# Antibody Fv design against the Yersinia ruckeri alkaline proteinase inhibitor

The target is the alkaline proteinase inhibitor of Yersinia ruckeri. The site spans its N-terminal segment and several nearby loops and strands.

Target sequence: SSLVLPKVGDLSGQWQLQLNVSGAKICDIELKNTPITPDLIWHASGDTDCLSQLLGSAPQGWRPTPDGIMLTDETGSAVAFFERAQNGYENTLPDDAGVIVLRRVQE

Starting Fv: VH: EVQLVESGGGLVQPGGSLKLSCAASGFTFSNKAMNWVRQAPGKGLEWVARIYGKADNYDTYYADSVKDRFTISRDDSKNTAYLQMNNLKTEDTAVYYCARPYFAGKDLYTYWGQGTLVTVSS VL: QTVVTQEPSLTVSPGGTVTLTCGSSTGAVGYEYEANWVQQKPGQAPRGLIGSFTDRASGTPARFSGSLLGGKAALTLSGVQPEDEAEYYCLLDSVRIMVFGGGTKLTVL

A model of the two together, with the target as the first chain:
Amino acid sequence: SSLVLPKVGDLSGQWQLQLNVSGAKICDIELKNTPITPDLIWHASGDTDCLSQLLGSAPQGWRPTPDGIMLTDETGSAVAFFERAQNGYENTLPDDAGVIVLRRVQE
Amino acid sequence: EVQLVESGGGLVQPGGSLKLSCAASGFTFSNKAMNWVRQAPGKGLEWVARIYGKADNYDTYYADSVKDRFTISRDDSKNTAYLQMNNLKTEDTAVYYCARPYFAGKDLYTYWGQGTLVTVSS
Amino acid sequence: QTVVTQEPSLTVSPGGTVTLTCGSSTGAVGYEYEANWVQQKPGQAPRGLIGSFTDRASGTPARFSGSLLGGKAALTLSGVQPEDEAEYYCLLDSVRIMVFGGGTKLTVL
């Protein structure tokens, strides 16, 4: 098959972040279809305390990239990058500290 | 530490073939797209081909200048990418880099090898 | 076919500020073509500097900053050092293709 960059509307919606260990807390995040910077950054919002604890800071923006989904601050600088993987979108932490999984909220 | 080591370059006549290898270490290879980028003597950088990882079904893409002559492939069990070059032309003379010349996210690394020289000459 | 355009050469004094630009023949640069910057010194392999428009790669000095200005990607060097004399390539990366600009030769005088 041939890859295409997903449209912002295809990725927008309700998502969850979780470190891939048993019992880890689930952080809710919404990837919005409302731009911060046209054609570059879209609004993201969610459980600020949970996201800050998990990611080091709470993202305020997002965008699709060729390899996955970037969560950003309001200027577009990376907070966390989630590459396409077999189990959804994944951010592999350094030093075997685990994998954070970004998944769409289902049902 | 991330390392990319290219090999397989050499002198070949027009119409000939070569297969380049790129041995990777220091990162999770199977989920990374890998690229070949070349640089002719005295010229700029030119993207040649890309192969995506397992999650993207190893999809491949090529620059128009090499389409139907070059084939990119990978063997994740060996952490190695390959570039099969057929029907070589003098304009294919270049240093060939195995690279991920871009990055996204907080890992903050790009990956470039040191290159392998391919000379296509009579 | 997409063409990526950079200034062929620029000159800056040590300690000065210079901005390199990167434009696309297909229109304003945005997320569809993710902008990255690569440095190359004579006789050396290329080295990544800036990814995803703004993010410095590990080891990239803070005097390098990336941005999106007027529909073009931009690389700004503030407080330029003699060792910054090099060729700087912009690349625009999409899902299916990658396109390098022609490079900007930066001279530090």

Binder residues carry the prefix HC (heavy chain) or LC (light chain), and unprefixed residues belong to the target. Numbering is sequential along each chain and follows no antibody scheme. All structures and effects reported here are computed predictions, not measurements.

In the starting model, LC Y31 lies against L5, D39, W42 and P64, while LC V95 meets L3, V4, L5 and P66. HC K32 and HC D56 form salt bridges with E83 and R84, respectively. Each step mutates the template, meaning the best design so far, and is compared with it.

## The L3/P66 patch and surrounding loops

In step 1, scoring HC Y52W/F103Y with LC G30T suggests unchanged binding. The larger HC W52 ring in CDR-H2 keeps the contact with L3 and also reaches P66 and D67. LC T30 rests against D39, which glycine only grazes, and HC Y103 brushes N91 and T92. The added contact brings no clear benefit, and the template stays.

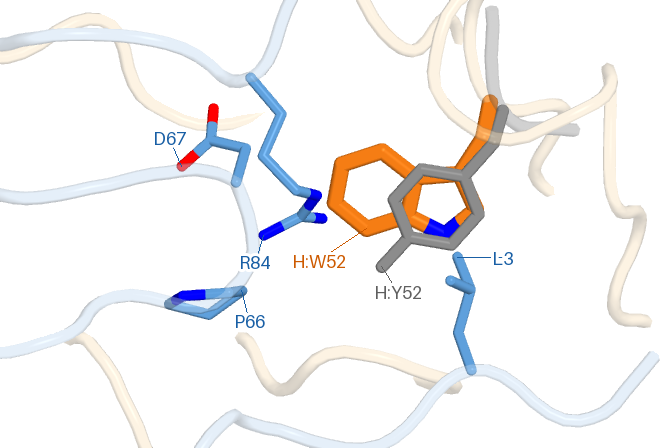
HC Y52W near L3, P66 and D67, with the old side chain gray, the new one orange and target residues blue. These views use one predicted model apiece and draw its polar contacts as dashes; the discussion ignores those that don't recur across predictions.

With HC F103Y and LC G30T/T54I in place in step 2, predicted binding is about the same as for the template. HC Y103 meets P66, whereas the phenylalanine has no steady partner. LC T30 again reaches D39, and LC I54 settles against G76. Lost contacts with R84 and V4 may offset these additions, and nothing is carried forward.

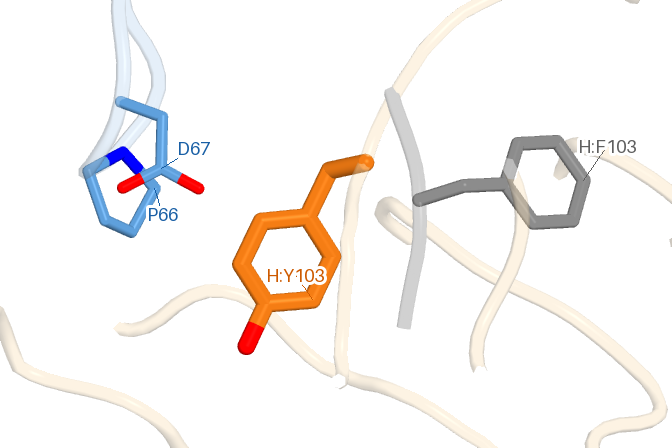
HC F103Y beside P66 and D67.

The computed binding call for step 3, HC D56N/G105D with LC D93W, is no change. Neutral HC N56 stays against L3 and R84 but gives up the salt bridge, and HC D105 finds no lasting partner. LC W93 reaches P66 and D67, and HC R50 pairs with D67, which may compensate. The template is retained.

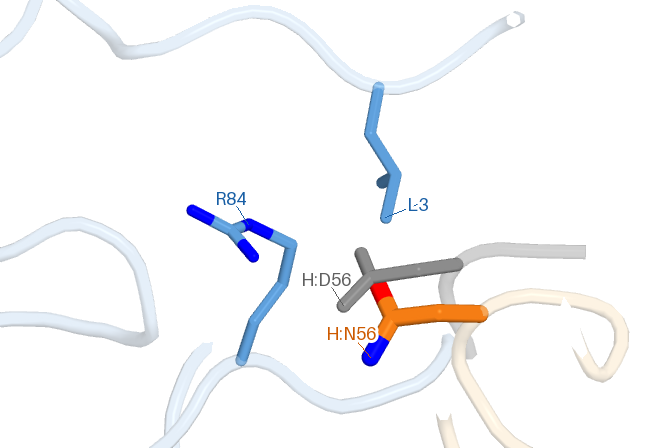
HC D56N beside L3 and R84.

In step 4, scoring HC K106Y with LC Y31M/E32W suggests far poorer binding. The Fv cannot be placed reliably, so its new contacts are unknown. In the template, HC K106 touches V79, LC E32 skims L5, and LC Y31 sits among L5, D39, W42 and P64. Losing that aromatic ring is a plausible but unproven cause, and the set is dropped.

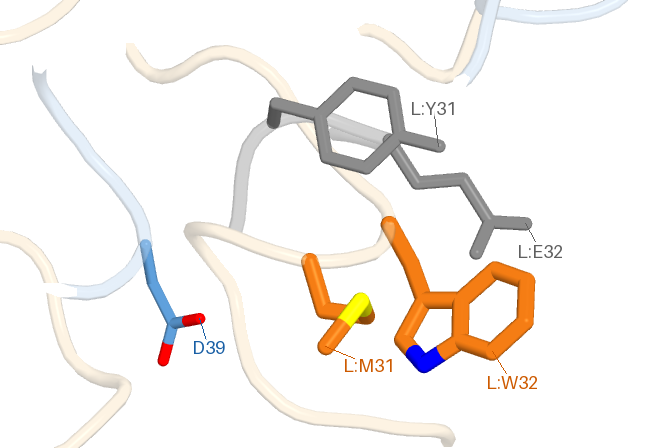
LC Y31M/E32W near D39, with the old binder laid onto the new pose.

With HC Y52W and LC G30T/T54I in place in step 5, predicted binding is stronger than for the template. HC W52 extends from L3 to P66 and D67, while LC T30 and LC I54 turn glancing contacts into packing against D39 and G76. LC Y31 also gains a hydrogen bond to the V8 backbone. Each mutation has already appeared in a neutral set, so the benefit may depend on their combined packing. This design becomes the template.

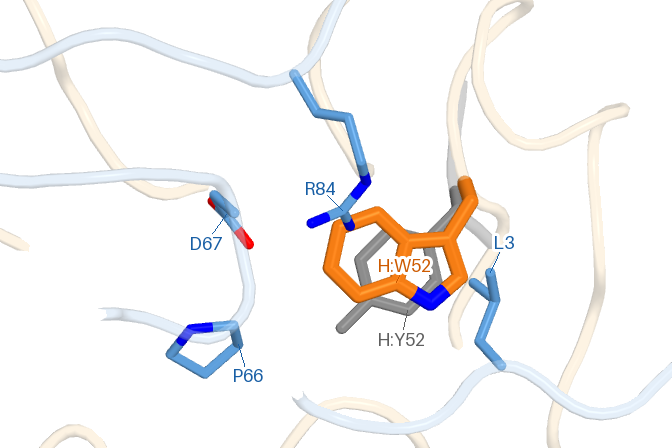
HC Y52W with L3, P66, D67 and R84.

## The N-terminal segment and the edge from A78 to A80

The predicted binding call for step 6, HC D56E with LC S52Q/V95I, is a loss. All three larger side chains keep the old partners: HC E56 pairs with R84, LC Q52 hydrogen-bonds to R63, and LC I95 covers L3, V4, L5 and P66. LC D55 loses its hydrogen bond to the A78 backbone, but others form elsewhere, so the contacts do not clearly explain the result. The set is discarded.

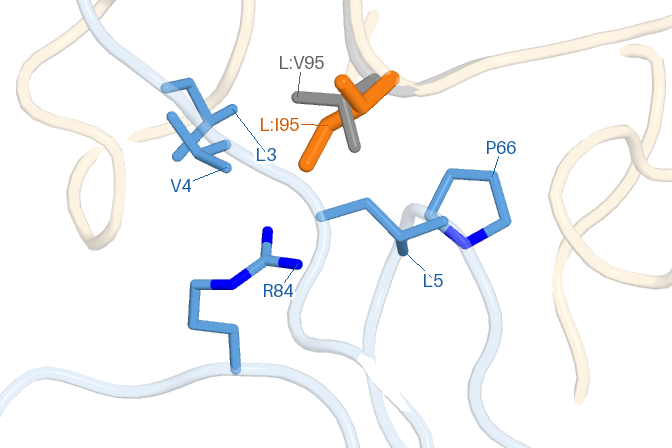
LC V95I among L3, V4, L5 and P66.

In step 7, scoring HC K106M with LC T30K/R96V suggests unchanged binding. Methionine lies against V79 and A80, where this template's lysine has no steady contact. LC K30 touches D39 as threonine does, without forming a salt bridge, and LC V96 loses the arginine's hydrogen bond to the L3 backbone. The changes may balance or simply matter little, and the template stands.

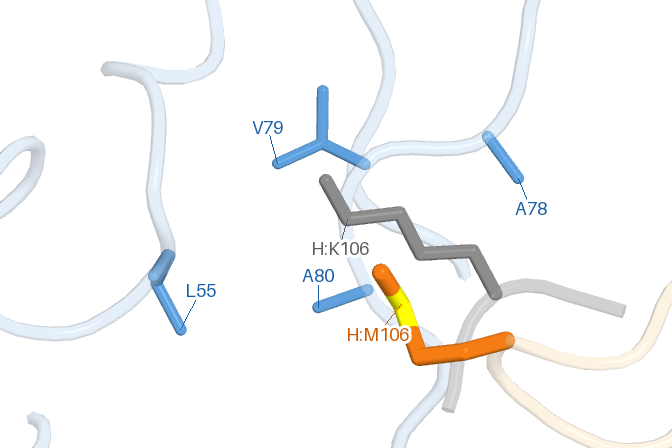
HC K106M near A78, V79 and A80.

With HC W52Y and LC D55S/V95E in place in step 8, predicted binding is far weaker than for the template. HC Y52 retreats to L3 alone, and LC S55 loses both the R63 salt bridge and the hydrogen bond to A78. LC E95 leaves P66 and puts a charge against nonpolar L3, V4 and L5, which is probably costly. Any of the three could contribute, and none is kept.

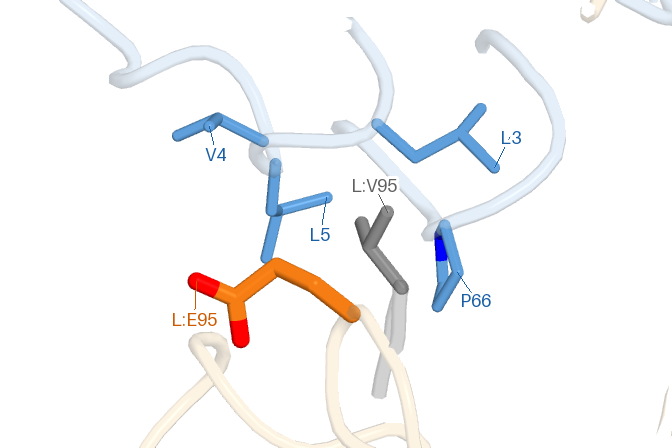
LC V95E with L3, V4, L5 and P66.

## The M70/F81 face and the W42/R63 flank

The computed binding call for step 9, HC F103Y/L108F with LC R96N, is a gain. In CDR-H3, HC Y103 keeps the contact with F81 and adds M70, both good partners for an aromatic ring. HC F108 gives up the leucine's contact with F81, and LC N96 no longer bonds to L3. Broader packing by the tyrosine may help, although it also appears in two neutral sets on the earlier template and is not isolated here. All three mutations enter the template.

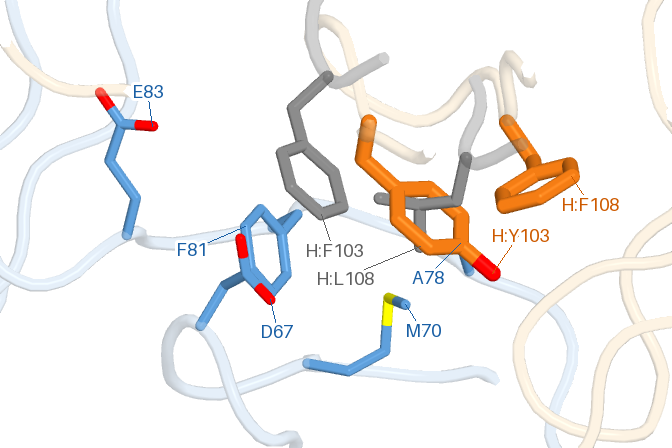
HC F103Y/L108F near M70, A78 and F81.

In step 10, scoring HC Y103L with LC Y31H/S52Y suggests that binding is probably poorer. HC L103 still meets M70 and F81 in a shifted pose. LC H31 keeps only W42, losing the tyrosine's contacts with L5, V8, D39 and P64. LC Y52 trades hydrogen bonds to R63 for one to the L40 backbone and packing against L40, I41 and R63. The light-chain changes look the likelier cause, and the template is unchanged.

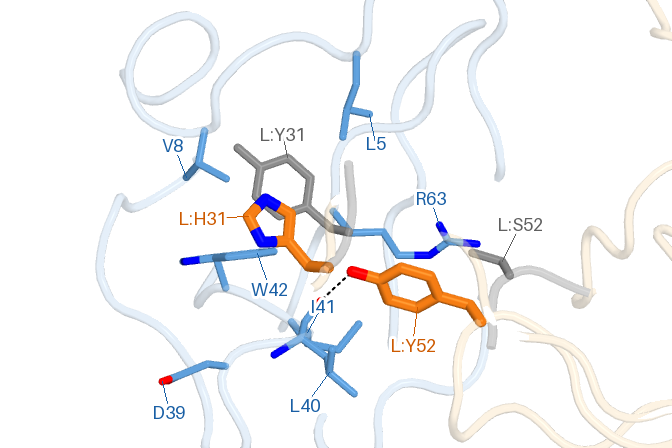
LC Y31H/S52Y with V8, D39, L40, W42 and R63.

With HC A33G/A104D and LC I97Y in place in step 11, predicted binding is about level with the template. None of these positions touches the target consistently, before or after mutation. Elsewhere, HC Y103 gains contacts with V79 and A80, while LC D55 loses its salt bridge to R63. The set is not adopted.

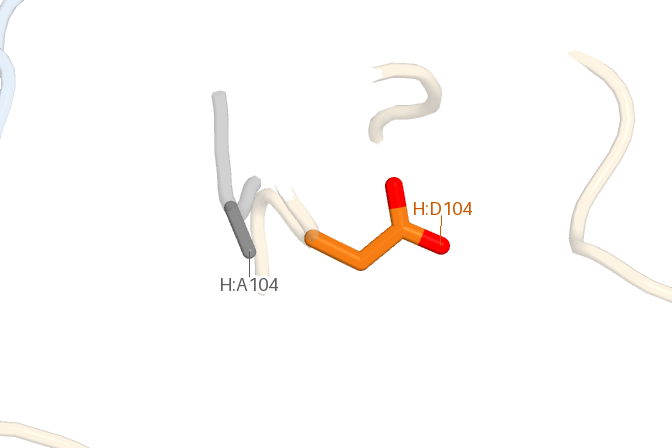
HC A104D, with no target residue close enough to be drawn.

The predicted binding call for step 12, HC A33G/A104D/T110S, is a gain. HC D104 now just grazes T92, the other two positions still lack steady contacts, and the R63 salt bridge is again lost. The contacts do not explain the improvement. Comparison with step 11 points to adding HC T110S or omitting LC I97Y, perhaps acting through loop shape. This design becomes the template.

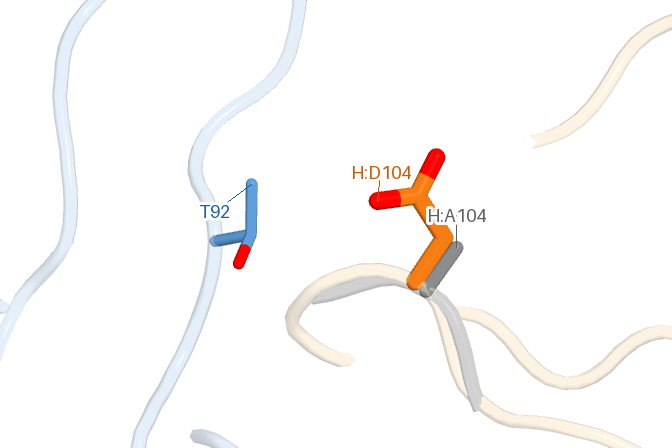
HC A104D near T92.

## Light-chain contacts around L5, R63 and P66

In step 13, scoring LC T30G/E34D/V95T suggests far poorer binding. LC G30 loses most of its contact with D39, while LC D34 stays against P66. LC T95 resembles valine in shape, but it hydrogen-bonds to the V4 backbone instead of packing against L3, L5 and P66. HC W52 and HC D56 also lose L3. The new polar bonds seem a poor substitute for nonpolar packing, and the set is dropped.

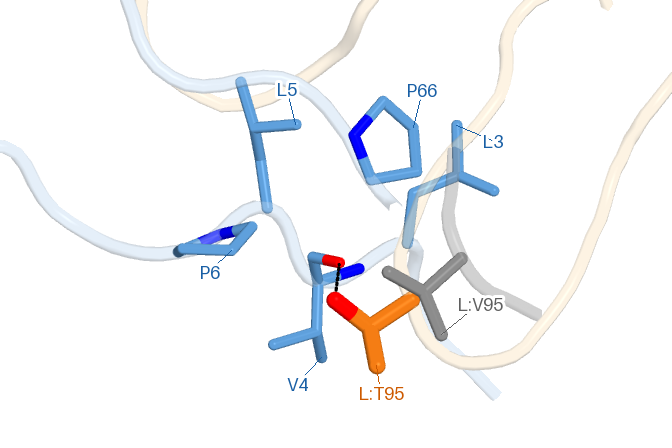
LC V95T with L3, V4, L5 and P66.

With LC S52Q/D55I/S94K in place in step 14, predicted binding is much weaker than for the template. LC Q52 touches R63 and T65 without the serine's hydrogen bonds, and LC I55 lies against M70, G76 and A78 without the aspartate's bond to the A78 backbone. LC K94 loses the serine's faint contacts. The pose shifts, suggesting that the lost hydrogen bonds help position CDR-L2. The template is retained.

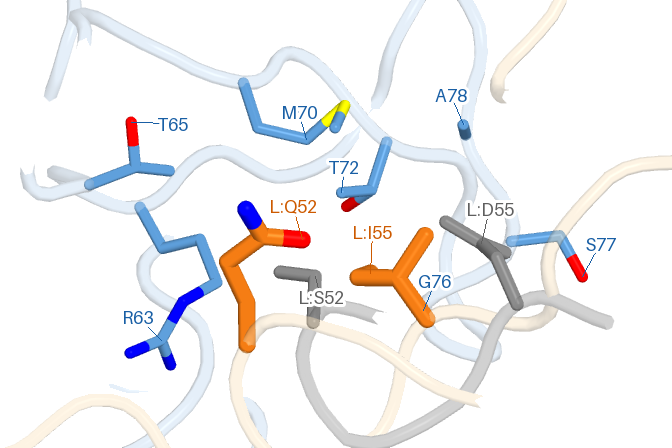
LC S52Q/D55I near R63, T65, M70, G76 and A78.

The computed binding call for step 15, HC A104 restored by HC D104A together with LC E32D/V95G, is a large loss. HC A104 gives up only a marginal contact with T92. The shorter LC D32 keeps the salt bridge to K7 but loses packing against L5 and K7, and LC G95 only skims L3 and P66. Reduced coverage of the target's N-terminal segment is a likely cause, and none of the mutations is kept.

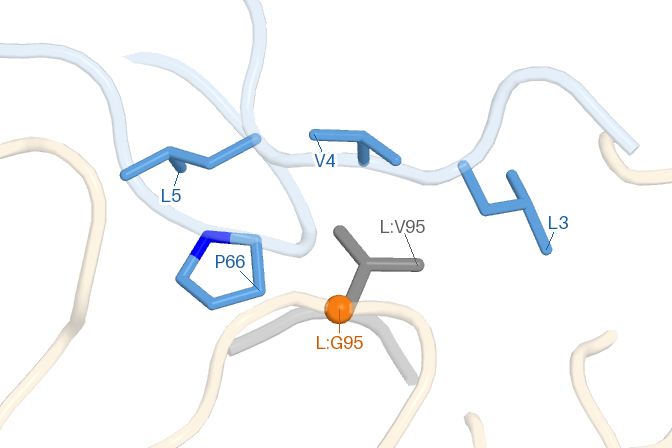
LC V95G with L3, V4, L5 and P66.

In step 16, scoring HC Y103V/K106M with LC V95F suggests far poorer binding. HC V103 loses the tyrosine's contacts with M70, A78 and F81, while HC M106 adds A80 to the lysine's partners. LC F95 keeps L3, L5 and P66, but the pose moves and HC W52 leaves P66 and D67. Too little bulk in CDR-H3 and too much in CDR-L3 may both contribute. The template stands.

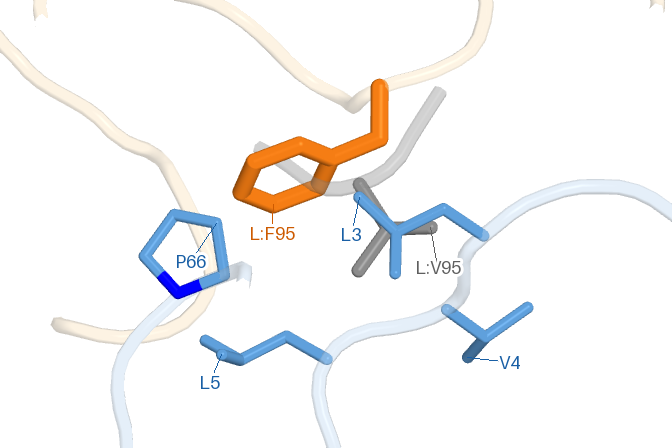
LC V95F with L3, V4, L5 and P66.

## The whole interface

The best design comes from step 12 and is predicted to bind far better than the starting Fv. It carries HC A33G/Y52W/F103Y/A104D/L108F/T110S and LC G30T/T54I/R96N.

Final Fv: VH: EVQLVESGGGLVQPGGSLKLSCAASGFTFSNKGMNWVRQAPGKGLEWVARIWGKADNYDTYYADSVKDRFTISRDDSKNTAYLQMNNLKTEDTAVYYCARPYYDGKDFYSYWGQGTLVTVSS VL: QTVVTQEPSLTVSPGGTVTLTCGSSTGAVTYEYEANWVQQKPGQAPRGLIGSFIDRASGTPARFSGSLLGGKAALTLSGVQPEDEAEYYCLLDSVNIMVFGGGTKLTVL

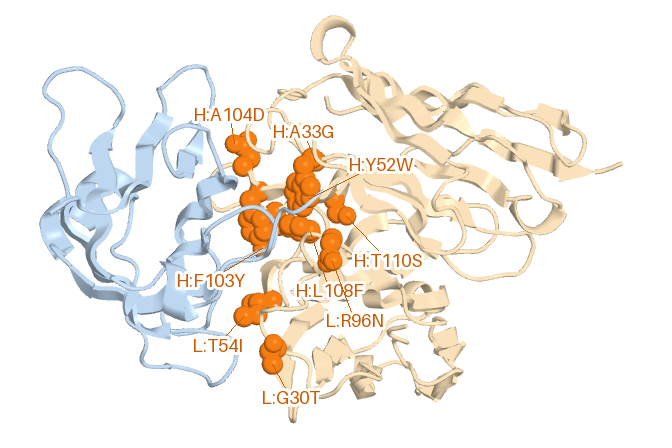
The final complex, with the target pale blue, the binder pale orange and side chains that differ from the start as orange spheres.

The predictions favor closely fitted nonpolar packing on L3, L5 and P66, supplied by compact LC V95 and the broad ring of HC W52. They also favor aromatic side chains at LC Y31, against V8, W42 and P64, and at HC Y103, against M70 and F81. Branched LC T30 and LC I54 extend the packing to D39 and G76. Polar support comes from small LC S52 bonding to R63, LC D55 bonding to the A78 backbone, and salt bridges from HC K32, HC D56 and LC E32 to E83, R84 and K7, although the R84 bridge can be lost in a neutral set.

The predictions disfavor every set that replaces LC V95, whether with a larger, smaller, polar or charged residue. They also argue against replacing LC Y31, enlarging LC S52 or removing the LC D55 carboxylate, though these mutations are only tested in groups. Extra contact alone often changes little, and the favored designs add packing while keeping these light-chain residues intact.